# Reading an antibody interface with the VAMP7A longin domain

The target is the longin domain of vesicle-associated membrane protein 7A from Dictyostelium discoideum, and the binder is an antibody Fv. All structures and effects described here come from computation rather than experiment.

Target sequence: ILYACVSYKGVCLVEHKIANGNFIDLARRLITKIPPTSKKIYTSENHNFHYISENDLAFLCLCHEKLGVQIPSEFLSDIRQQFIRSYGQSFSQNSPTATYDPFIRVL

Starting design: VH: QVQLVQSGAEVKKPGASVKVSCKASGYTTLYAIVNWVRQAPGQGLEWMGEIIVVFGFTYYDEKFQGRVTMTRDTSISTAYMELSRLRSDDTAVYYCARTELDPHSDREYWGQGTTVTVSS VL: DIQMTQSPSFLSASVGDRVTITCRASQSVSNWLAWYQQKPEKAPKRLIYKASNLDSGVPSRFSGSGSGTEFTLTISSLQPEDFATYYCQQLQNAPLTFGQGTKLEIK

Computed backbone of the complex, before any changes:
């Protein structure tokens, strides 16, 4: 997993990256266009961009294409479960800076 | 302030391929989505797929999966849609539509359309 | 796939009339719906995005309402230039399907 992000109502709550590039810029813009309950896999020659959302809470990751679909899907499901376990419904698009930083280790 | 100009009309035989171009002029960014939409004669609009310009990420309607390829060349601000193994029912006007990925704006631009005719 | 059904398919009206076009989705699309106007041999032009937001340069006689599965485009006082075909499009889940269209003609 080269990049991962958790967002709520178009606002990035927490993110983690390994690779350089404009993936953060793309993710920050794309999350404003993710419907409340949706999922999608974008593909390219070398990478896949994966997201799932439910009730405006969205989980995104960028992966090498050779990782396939299954591993990224399981990763997003797992981090969703962990995020809800850690914060329940106690999250906000206006939370103080670094509120969700403890979750970086899960990403 | 952004204009999309598409390539000219094409006449093809069944089994051939077609590649339609969509060039953006004016102020453009790499953070945009280009959608491809077609319209058969006398019919409604049919979404085919989309490409995220900055990294070339694509998503296709399953109906076209395996026959459609969407690409772009960022150096000339041009998106492409290629449809292979053409059939007579692929005869349509093909449109590109560009949406900016701007959190404060929802601007959308359309090309003029490209007529593709597939006939024996 | 989400199917979008417009009604009526054909509408005849006079200049000055109030016109209403309805779009129904086979499952919820939240407010992720757009309305388009298309004149013969022209590209579609977006009128409304996110169900109710008027696009830049679109006359205020156009308005959109609805959420979930039922949406309405209203033209409060029909003008000669409004005779066209109108489409709704859902943007909730790919494929981003259009309704079948409503052709609006002058009486």
């Amino acid at each position: 997993i080269l990049y991962a992000c958790v967002s709520y109502k178009g606002v990035c709550l927490v993110e983690h990256k390994i690779a350089n590039g404009n993936f953060i810029d793309l993710a920050r813009r794309l999350i404003t266009k993710i419907p409340p309950t949706s999922k999608k896999i974008y593909t390219s020659e070398n990478h896949n961009f994966h997201y799932i959302s439910e009730n405006d809470l969205a989980f995104l990751c960028l992966c090498h294409e050779k990782l396939g679909v299954q591993i990224p899907s399981e990763f997003l499901s797992d981090i969703r479960q962990q995020f809800i376990r850690s914060y329940g419904q106690s999250f906000s698009q206006n939370s103080p800076t670094a509120t969700y930083d403890p979750f970086i280790r899960v990403l | 302030q952004v204009q999309l100009v598409q390539s000219g009309a094409e006449v093809k035989k069944p089994g051939a391929s077609v590649k339609v171009s969509c060039k953006a002029s004016g102020y453009t960014t790499l953070y945009a989505i280009v959608n491809w939409v077609r319209q058969a004669p006398g019919q409604g609009l049919e979404w085919m797929g989309e490409i995220i310009v900055v990294f070339g990420f694509t998503y296709y309607d399953e109906k076209f999966q395996g026959r459609v390829t969407m690409t772009r060349d960022t150096s000339i601000s041009t998106a492409y849609m290629e449809l292979s193994r053409l059939r007579s029912d692929d005869t349509a006007v093909y449109y590109c539509a560009r949406t900016e990925l701007d959190p404060h704006s929802d601007r959308e631009y359309w090309g003029q359309g490209t007529t593709v005719t597939v006939s024996s | 796939d989400i199917q979008m059904t417009q009604s009526p398919s054909f509408l005849s009206a006079s200049v000055g009339d109030r016109v209403t076009i309805t779009c129904r989705a086979s499952q919820s699309v939240s407010n992720w719906l757009a309305w388009y106007q298309q004149k013969p041999e022209k590209a579609p032009k977006r009128l409304i995005y996110k169900a109710s937001n008027l696009d830049s340069g679109v006359p205020s006689r156009f308005s959109g309402s609805g959420s979930g599965t039922e949406f309405t485009l209203t033209i409060s006082s029909l003008q000669p230039e409004d005779f066209a075909t109108y489409y709704c499009q859902q943007l909730q889940n790919a494929p981003l399907t259009f309704g079948q269209g409503t052709k609006l003609e002058i009486k």

Binder residues carry H: for the heavy chain or L: for the light chain, and target residues have no prefix. Numbering is sequential along each chain.

In the starting design, CDR-H2 spans a target helix around Leu26 and a strand around Tyr42. CDR-H1 and CDR-H3 lie along the helix, while the light chain covers Lys33 through Ser38. Each design is made from, and compared with, the best design so far, and substitutions carry forward only where stated.

## CDR-H2, between helix and sheet

H:Gly56 only grazes Thr43 and Ser44. With H:Gly56Gln, does the binder become less sticky toward the target?

No, it is predicted to be about equally sticky. Glutamine brushes the same residues and apparently adds nothing useful.

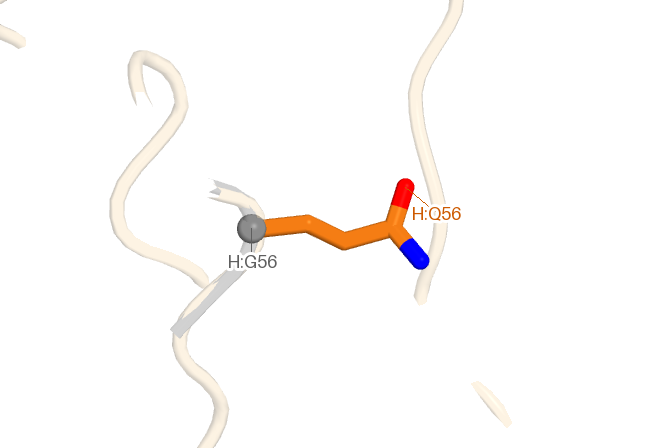
H:Gly56Gln is shown with the old residue gray and the new one orange; target residues, blue in close-ups, are too distant to appear here. These views use one predicted model apiece and draw its polar contacts as dashes; the description keeps to bonds found in a majority of the models.

What does H:Gly56Leu, at the same spot beside Thr43 and Ser44, do to binding?

It impairs predicted binding. Leucine hardly reaches the target, and H:Glu50 loses its hydrogen bond to Tyr42. Since glutamine is tolerated, the trouble may be leucine's branched, nonpolar side chain rather than the loss of glycine.

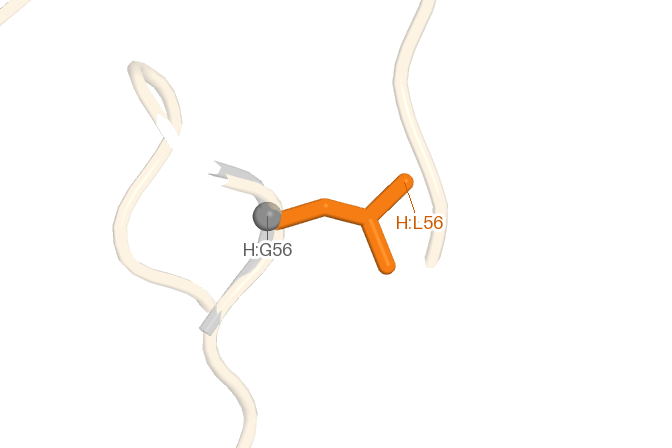
H:Gly56Leu is shown with no target residue near enough to draw.

H:Val54 rests on Leu26, and H:Pro103 on Thr32. H:Phe57 nestles among Leu26, Tyr42, Thr43, Ser44, His47, Asn48, Phe49 and Leu62. Does a design with H:Val54Lys, H:Phe57Val and H:Pro103Leu retain less affinity than the best design so far?

Yes, it is predicted to retain far less, and it cannot be placed reliably on the target. Shrinking the well-surrounded phenylalanine is a plausible cause, but this design does not separate the substitutions.

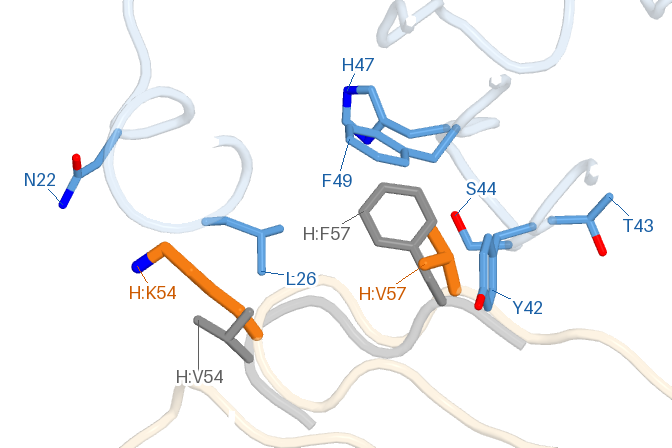
H:Phe57Val and H:Val54Lys are shown with Asn22, Leu26, Tyr42, Thr43, Ser44, His47 and Phe49.

H:Phe57Gln changes only that ring between helix and sheet. Is this design going to bind the target worse?

Yes, far worse in the model, again with no dependable pose. A flexible, polar amide probably cannot replace an aromatic ring against Leu26, Tyr42, Phe49 and Leu62.

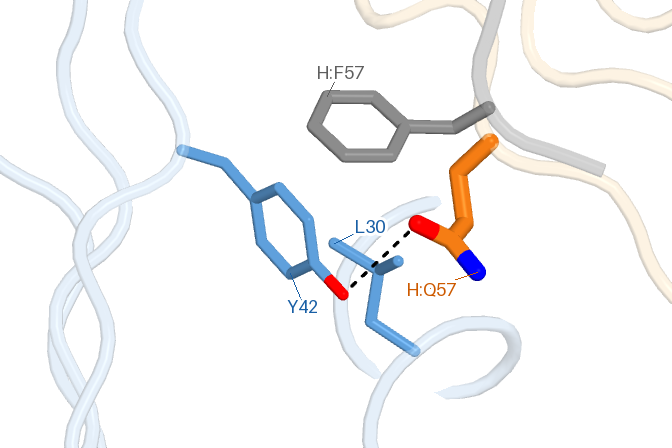
H:Phe57Gln is shown with Leu30 and Tyr42, the earlier binder superimposed on this design's pose.

H:Phe55 lies against Asn22, Phe23 and Leu26 on the helix. Would H:Phe55Leu disrupt binding?

No, it slightly enhances predicted binding and is carried forward. Leucine touches Asn22 and Phe23, although Leu26 drops out of its contacts in this model. A smaller hydrophobic side chain may settle more easily against this surface.

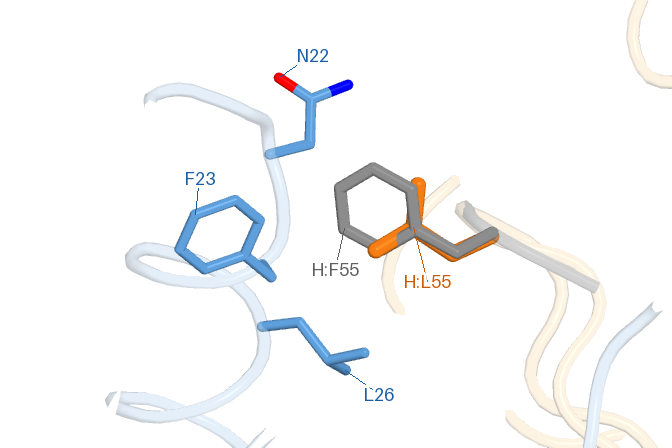
H:Phe55Leu is shown with Asn22, Phe23 and Leu26.

## CDR-L3 and the stretch from Lys33 to Lys40

L:Gln92 touches Pro35 and hydrogen-bonds to the Thr37 backbone, while its own backbone bonds to Ser38. With L:Gln92Met, does the binder become less sticky?

No, it is predicted to become stickier, and the substitution is kept. Methionine gives up the Thr37 hydrogen bond but lies along Pro35, Pro36 and Thr37, with the backbone bond to Ser38 intact. Its flexible, nonpolar side chain probably suits the proline rings of this loop.

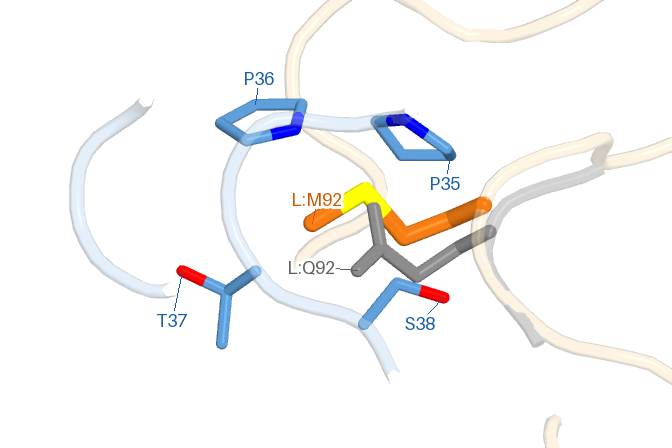
L:Gln92Met is shown with Pro35, Pro36, Thr37 and Ser38.

H:Asp106 forms a salt bridge with Lys33, L:Asn93 hydrogen-bonds to Ser38, and L:Leu96 has no consistent target contact. What do H:Asp106Glu, L:Asn93Gln and L:Leu96Tyr together do to binding?

They improve predicted binding, and all are carried forward. H:Glu106 keeps the salt bridge. L:Gln93 still bonds to Ser38 and now rests on Lys39 and bonds to its backbone, while L:Tyr96 hydrogen-bonds to Lys40. The H:Leu101 backbone loses its bond to Arg29. Longer polar reach toward the strand may explain the gain, though no single substitution can be credited.

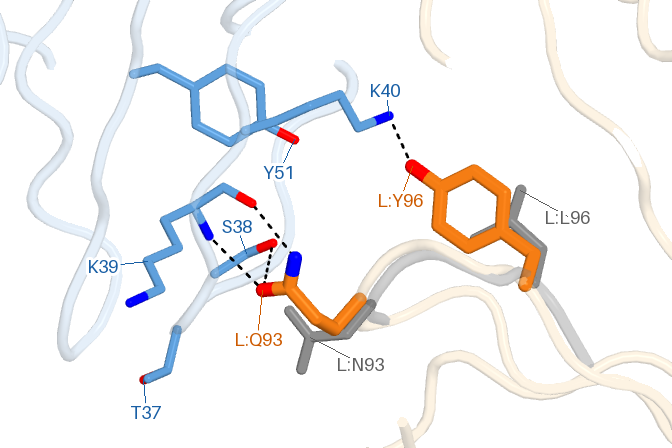
L:Asn93Gln and L:Leu96Tyr are shown with Thr37, Ser38, Lys39, Lys40 and Tyr51.

## The helix face around Leu26

H:Val54 sits against Leu26. Does the H:Val54His design retain less affinity than the best design so far?

No, its computed affinity is about the same. Histidine touches Asn22 as well as Leu26, while H:Thr58 loses a hydrogen bond to Thr43, so the changes may offset each other.

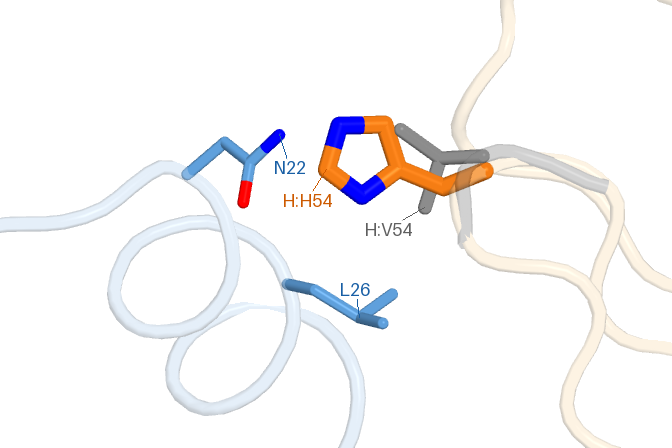
H:Val54His is shown with Asn22 and Leu26.

In the best design so far, H:Leu55 touches Asn22, Phe23 and Leu26, H:Phe57 sits between helix and sheet, and H:Glu106 pairs with Lys33. Is a design with H:Leu55Ile, H:Phe57Leu and H:Glu106Gln going to bind worse?

Yes, it is expected to bind worse. H:Ile55 loses Asn22, H:Leu57 no longer reaches Leu26, Ser44, His47 or Leu62, and neutral H:Gln106 only skims Thr32 and Lys33. Other contacts with Thr32, Lys33 and Thr43 disappear, although H:Tyr31 and H:Ile52 gain some on the helix. Reduced packing and the missing salt bridge could both contribute.

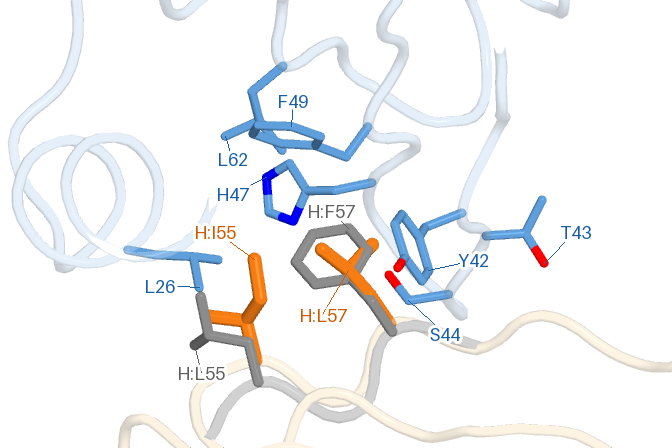
H:Phe57Leu and H:Leu55Ile are shown with Leu26, Tyr42, Thr43, Ser44, His47, Phe49 and Leu62.

H:Tyr31, in CDR-H1, leans on Asp25, Leu26 and Arg29. Would H:Tyr31Met disrupt binding?

No, modelled binding looks undisturbed. Methionine covers the same residues, while H:Ile52 gains Leu30 and H:Leu101 shifts from Lys33 to Arg29. Packing here seems not to require an aromatic ring.

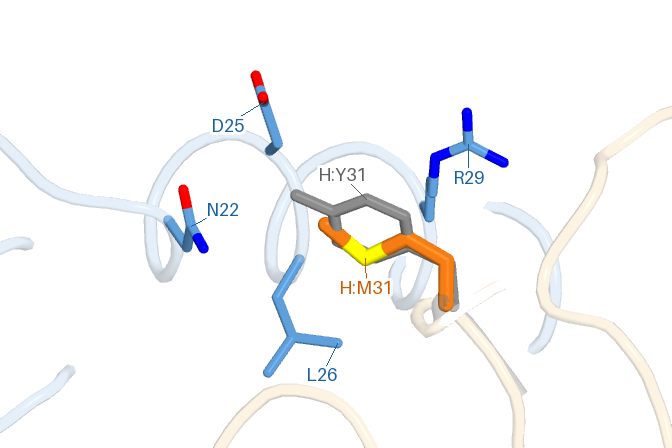
H:Tyr31Met is shown with Asn22, Asp25, Leu26 and Arg29.

## The Lys40 strand and the start of CDR-H3

H:Tyr59 lies against Lys40 and Tyr42, H:Glu100 grazes Lys33, and L:Gln93 bonds to Ser38 and the Lys39 backbone. With H:Tyr59Val, H:Glu100Trp and L:Gln93Glu, does the binder become less sticky?

Yes, it is predicted to be less sticky. Valine and tryptophan keep their predecessors' partners, but L:Glu93 makes no lasting contact. Among other shifts, L:Met92 loses Pro36 and H:Thr58 loses a bond to Thr43. Glutamate lacks glutamine's hydrogen-bond donor, which may matter, although the other substitutions could share the blame.

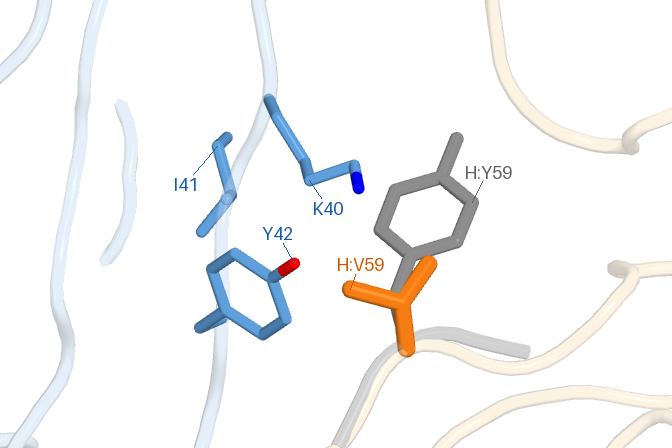
H:Tyr59Val is shown with Lys40, Ile41 and Tyr42.

H:Glu50 forms a salt bridge with Lys40 and a hydrogen bond to Tyr42. H:Thr58 bonds to Thr43 through backbone and side chain, and H:Leu101 touches Lys33. What do H:Glu50Trp, H:Thr58Trp and H:Leu101Gln do to binding?

They greatly impair predicted binding, leaving no trustworthy pose. Bulky tryptophans may break the polar pairing along the strand, but the individual effects are unresolved.

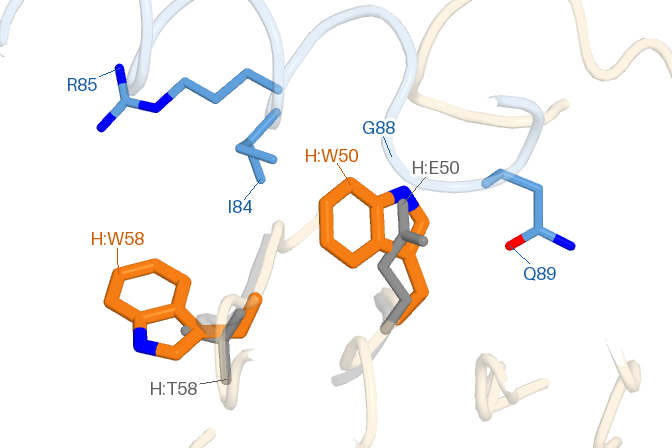
H:Glu50Trp and H:Thr58Trp are shown with Ile84, Arg85, Gly88 and Gln89, the earlier binder superimposed on this design's pose.

## The helix from Leu26 to Lys33

The backbone of H:Ser105, in CDR-H3, hydrogen-bonds to Lys33. Does the H:Ser105Asp design retain less affinity?

No, it is predicted to retain about the same. Despite its negative charge, aspartate only brushes Lys33. H:Leu101 gains a backbone bond to Arg29 and contact with Leu30, perhaps compensating for the lost bond.

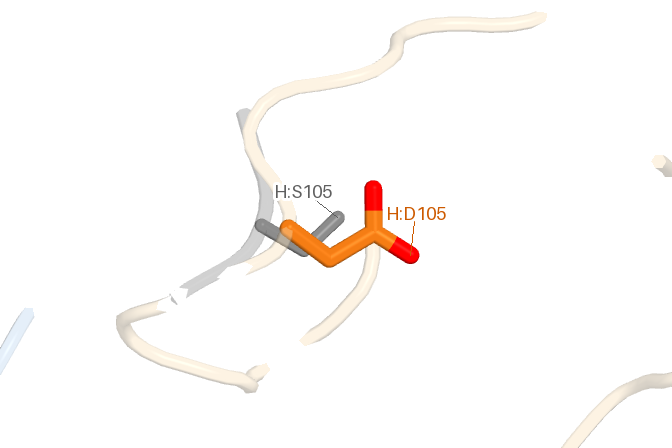
H:Ser105Asp is shown with no target residue near enough to draw.

Nearby, H:Asp102 also bonds to Lys33 through its backbone. Is the H:Asp102Gln design going to bind worse?

No, it is expected to bind about equally. Glutamine makes only glancing contact with Arg29 and Lys33. New hydrogen bonds, from H:Tyr31 to Asp25 and from the H:Leu101 backbone to Arg29, may balance the loss.

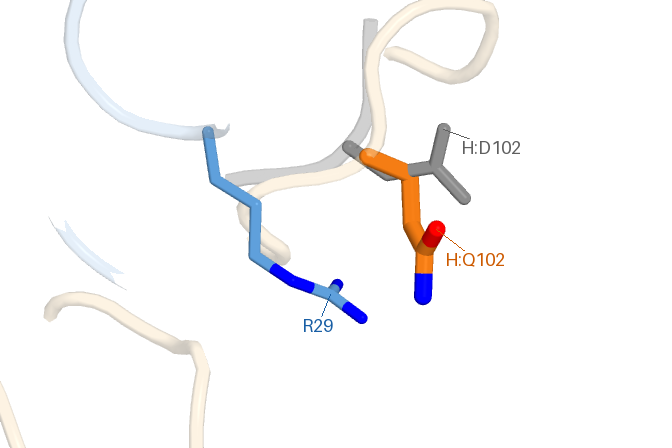
H:Asp102Gln is shown with Arg29.

H:Ile52, in CDR-H2, touches Leu26 and Tyr42. Would H:Ile52Met disrupt binding?

No, predicted binding is essentially unchanged. Methionine keeps both partners and also reaches Leu30. The contacts do not explain why this extra packing brings no gain.

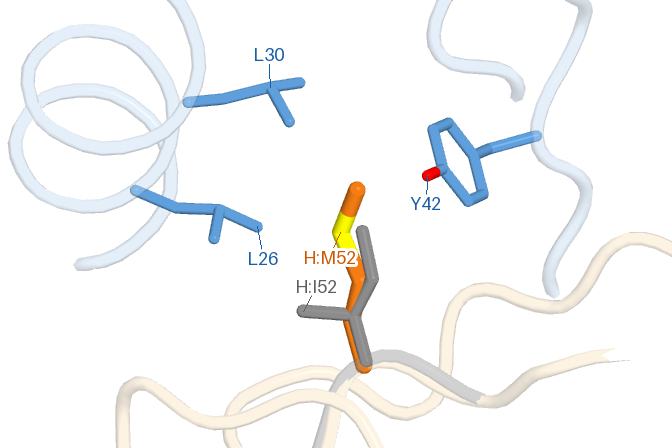
H:Ile52Met is shown with Leu26, Leu30 and Tyr42.

## The whole interface

The best design overall carries H:Phe55Leu, H:Asp106Glu, L:Gln92Met, L:Asn93Gln and L:Leu96Tyr. It is predicted to bind far better than the starting design, with a confidently modelled interface.

Final design: VH: QVQLVQSGAEVKKPGASVKVSCKASGYTTLYAIVNWVRQAPGQGLEWMGEIIVVLGFTYYDEKFQGRVTMTRDTSISTAYMELSRLRSDDTAVYYCARTELDPHSEREYWGQGTTVTVSS VL: DIQMTQSPSFLSASVGDRVTITCRASQSVSNWLAWYQQKPEKAPKRLIYKASNLDSGVPSRFSGSGSGTEFTLTISSLQPEDFATYYCQQLMQAPYTFGQGTKLEIK

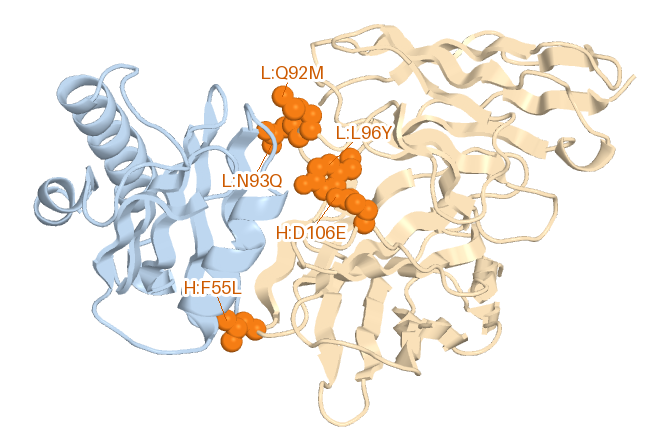
The final complex is shown with the target pale blue, the binder pale orange and the side chains that differ from the start as orange spheres.

For packing, the predictions favor phenylalanine at H:57, between the target's helix and sheet, and methionine at L:92, against the Pro35 loop. Leucine has a slight edge over phenylalanine at H:55.

The favored polar arrangement has acidic side chains at H:50 and H:106 facing Lys40 and Lys33, with H:Thr58, L:Gln93 and L:Tyr96 hydrogen-bonding along the strand. The evidence for these positions comes only from combined substitutions.

Positions H:31, H:52, H:102 and H:105 tolerate the alternatives tried, as H:54 does histidine, without predicted gain. The predictions argue directly against glutamine at H:57 and leucine at H:56. Less directly, they disfavor smaller aliphatic residues at H:57, a neutral H:106, glutamate at L:93 and tryptophans at H:50 and H:58.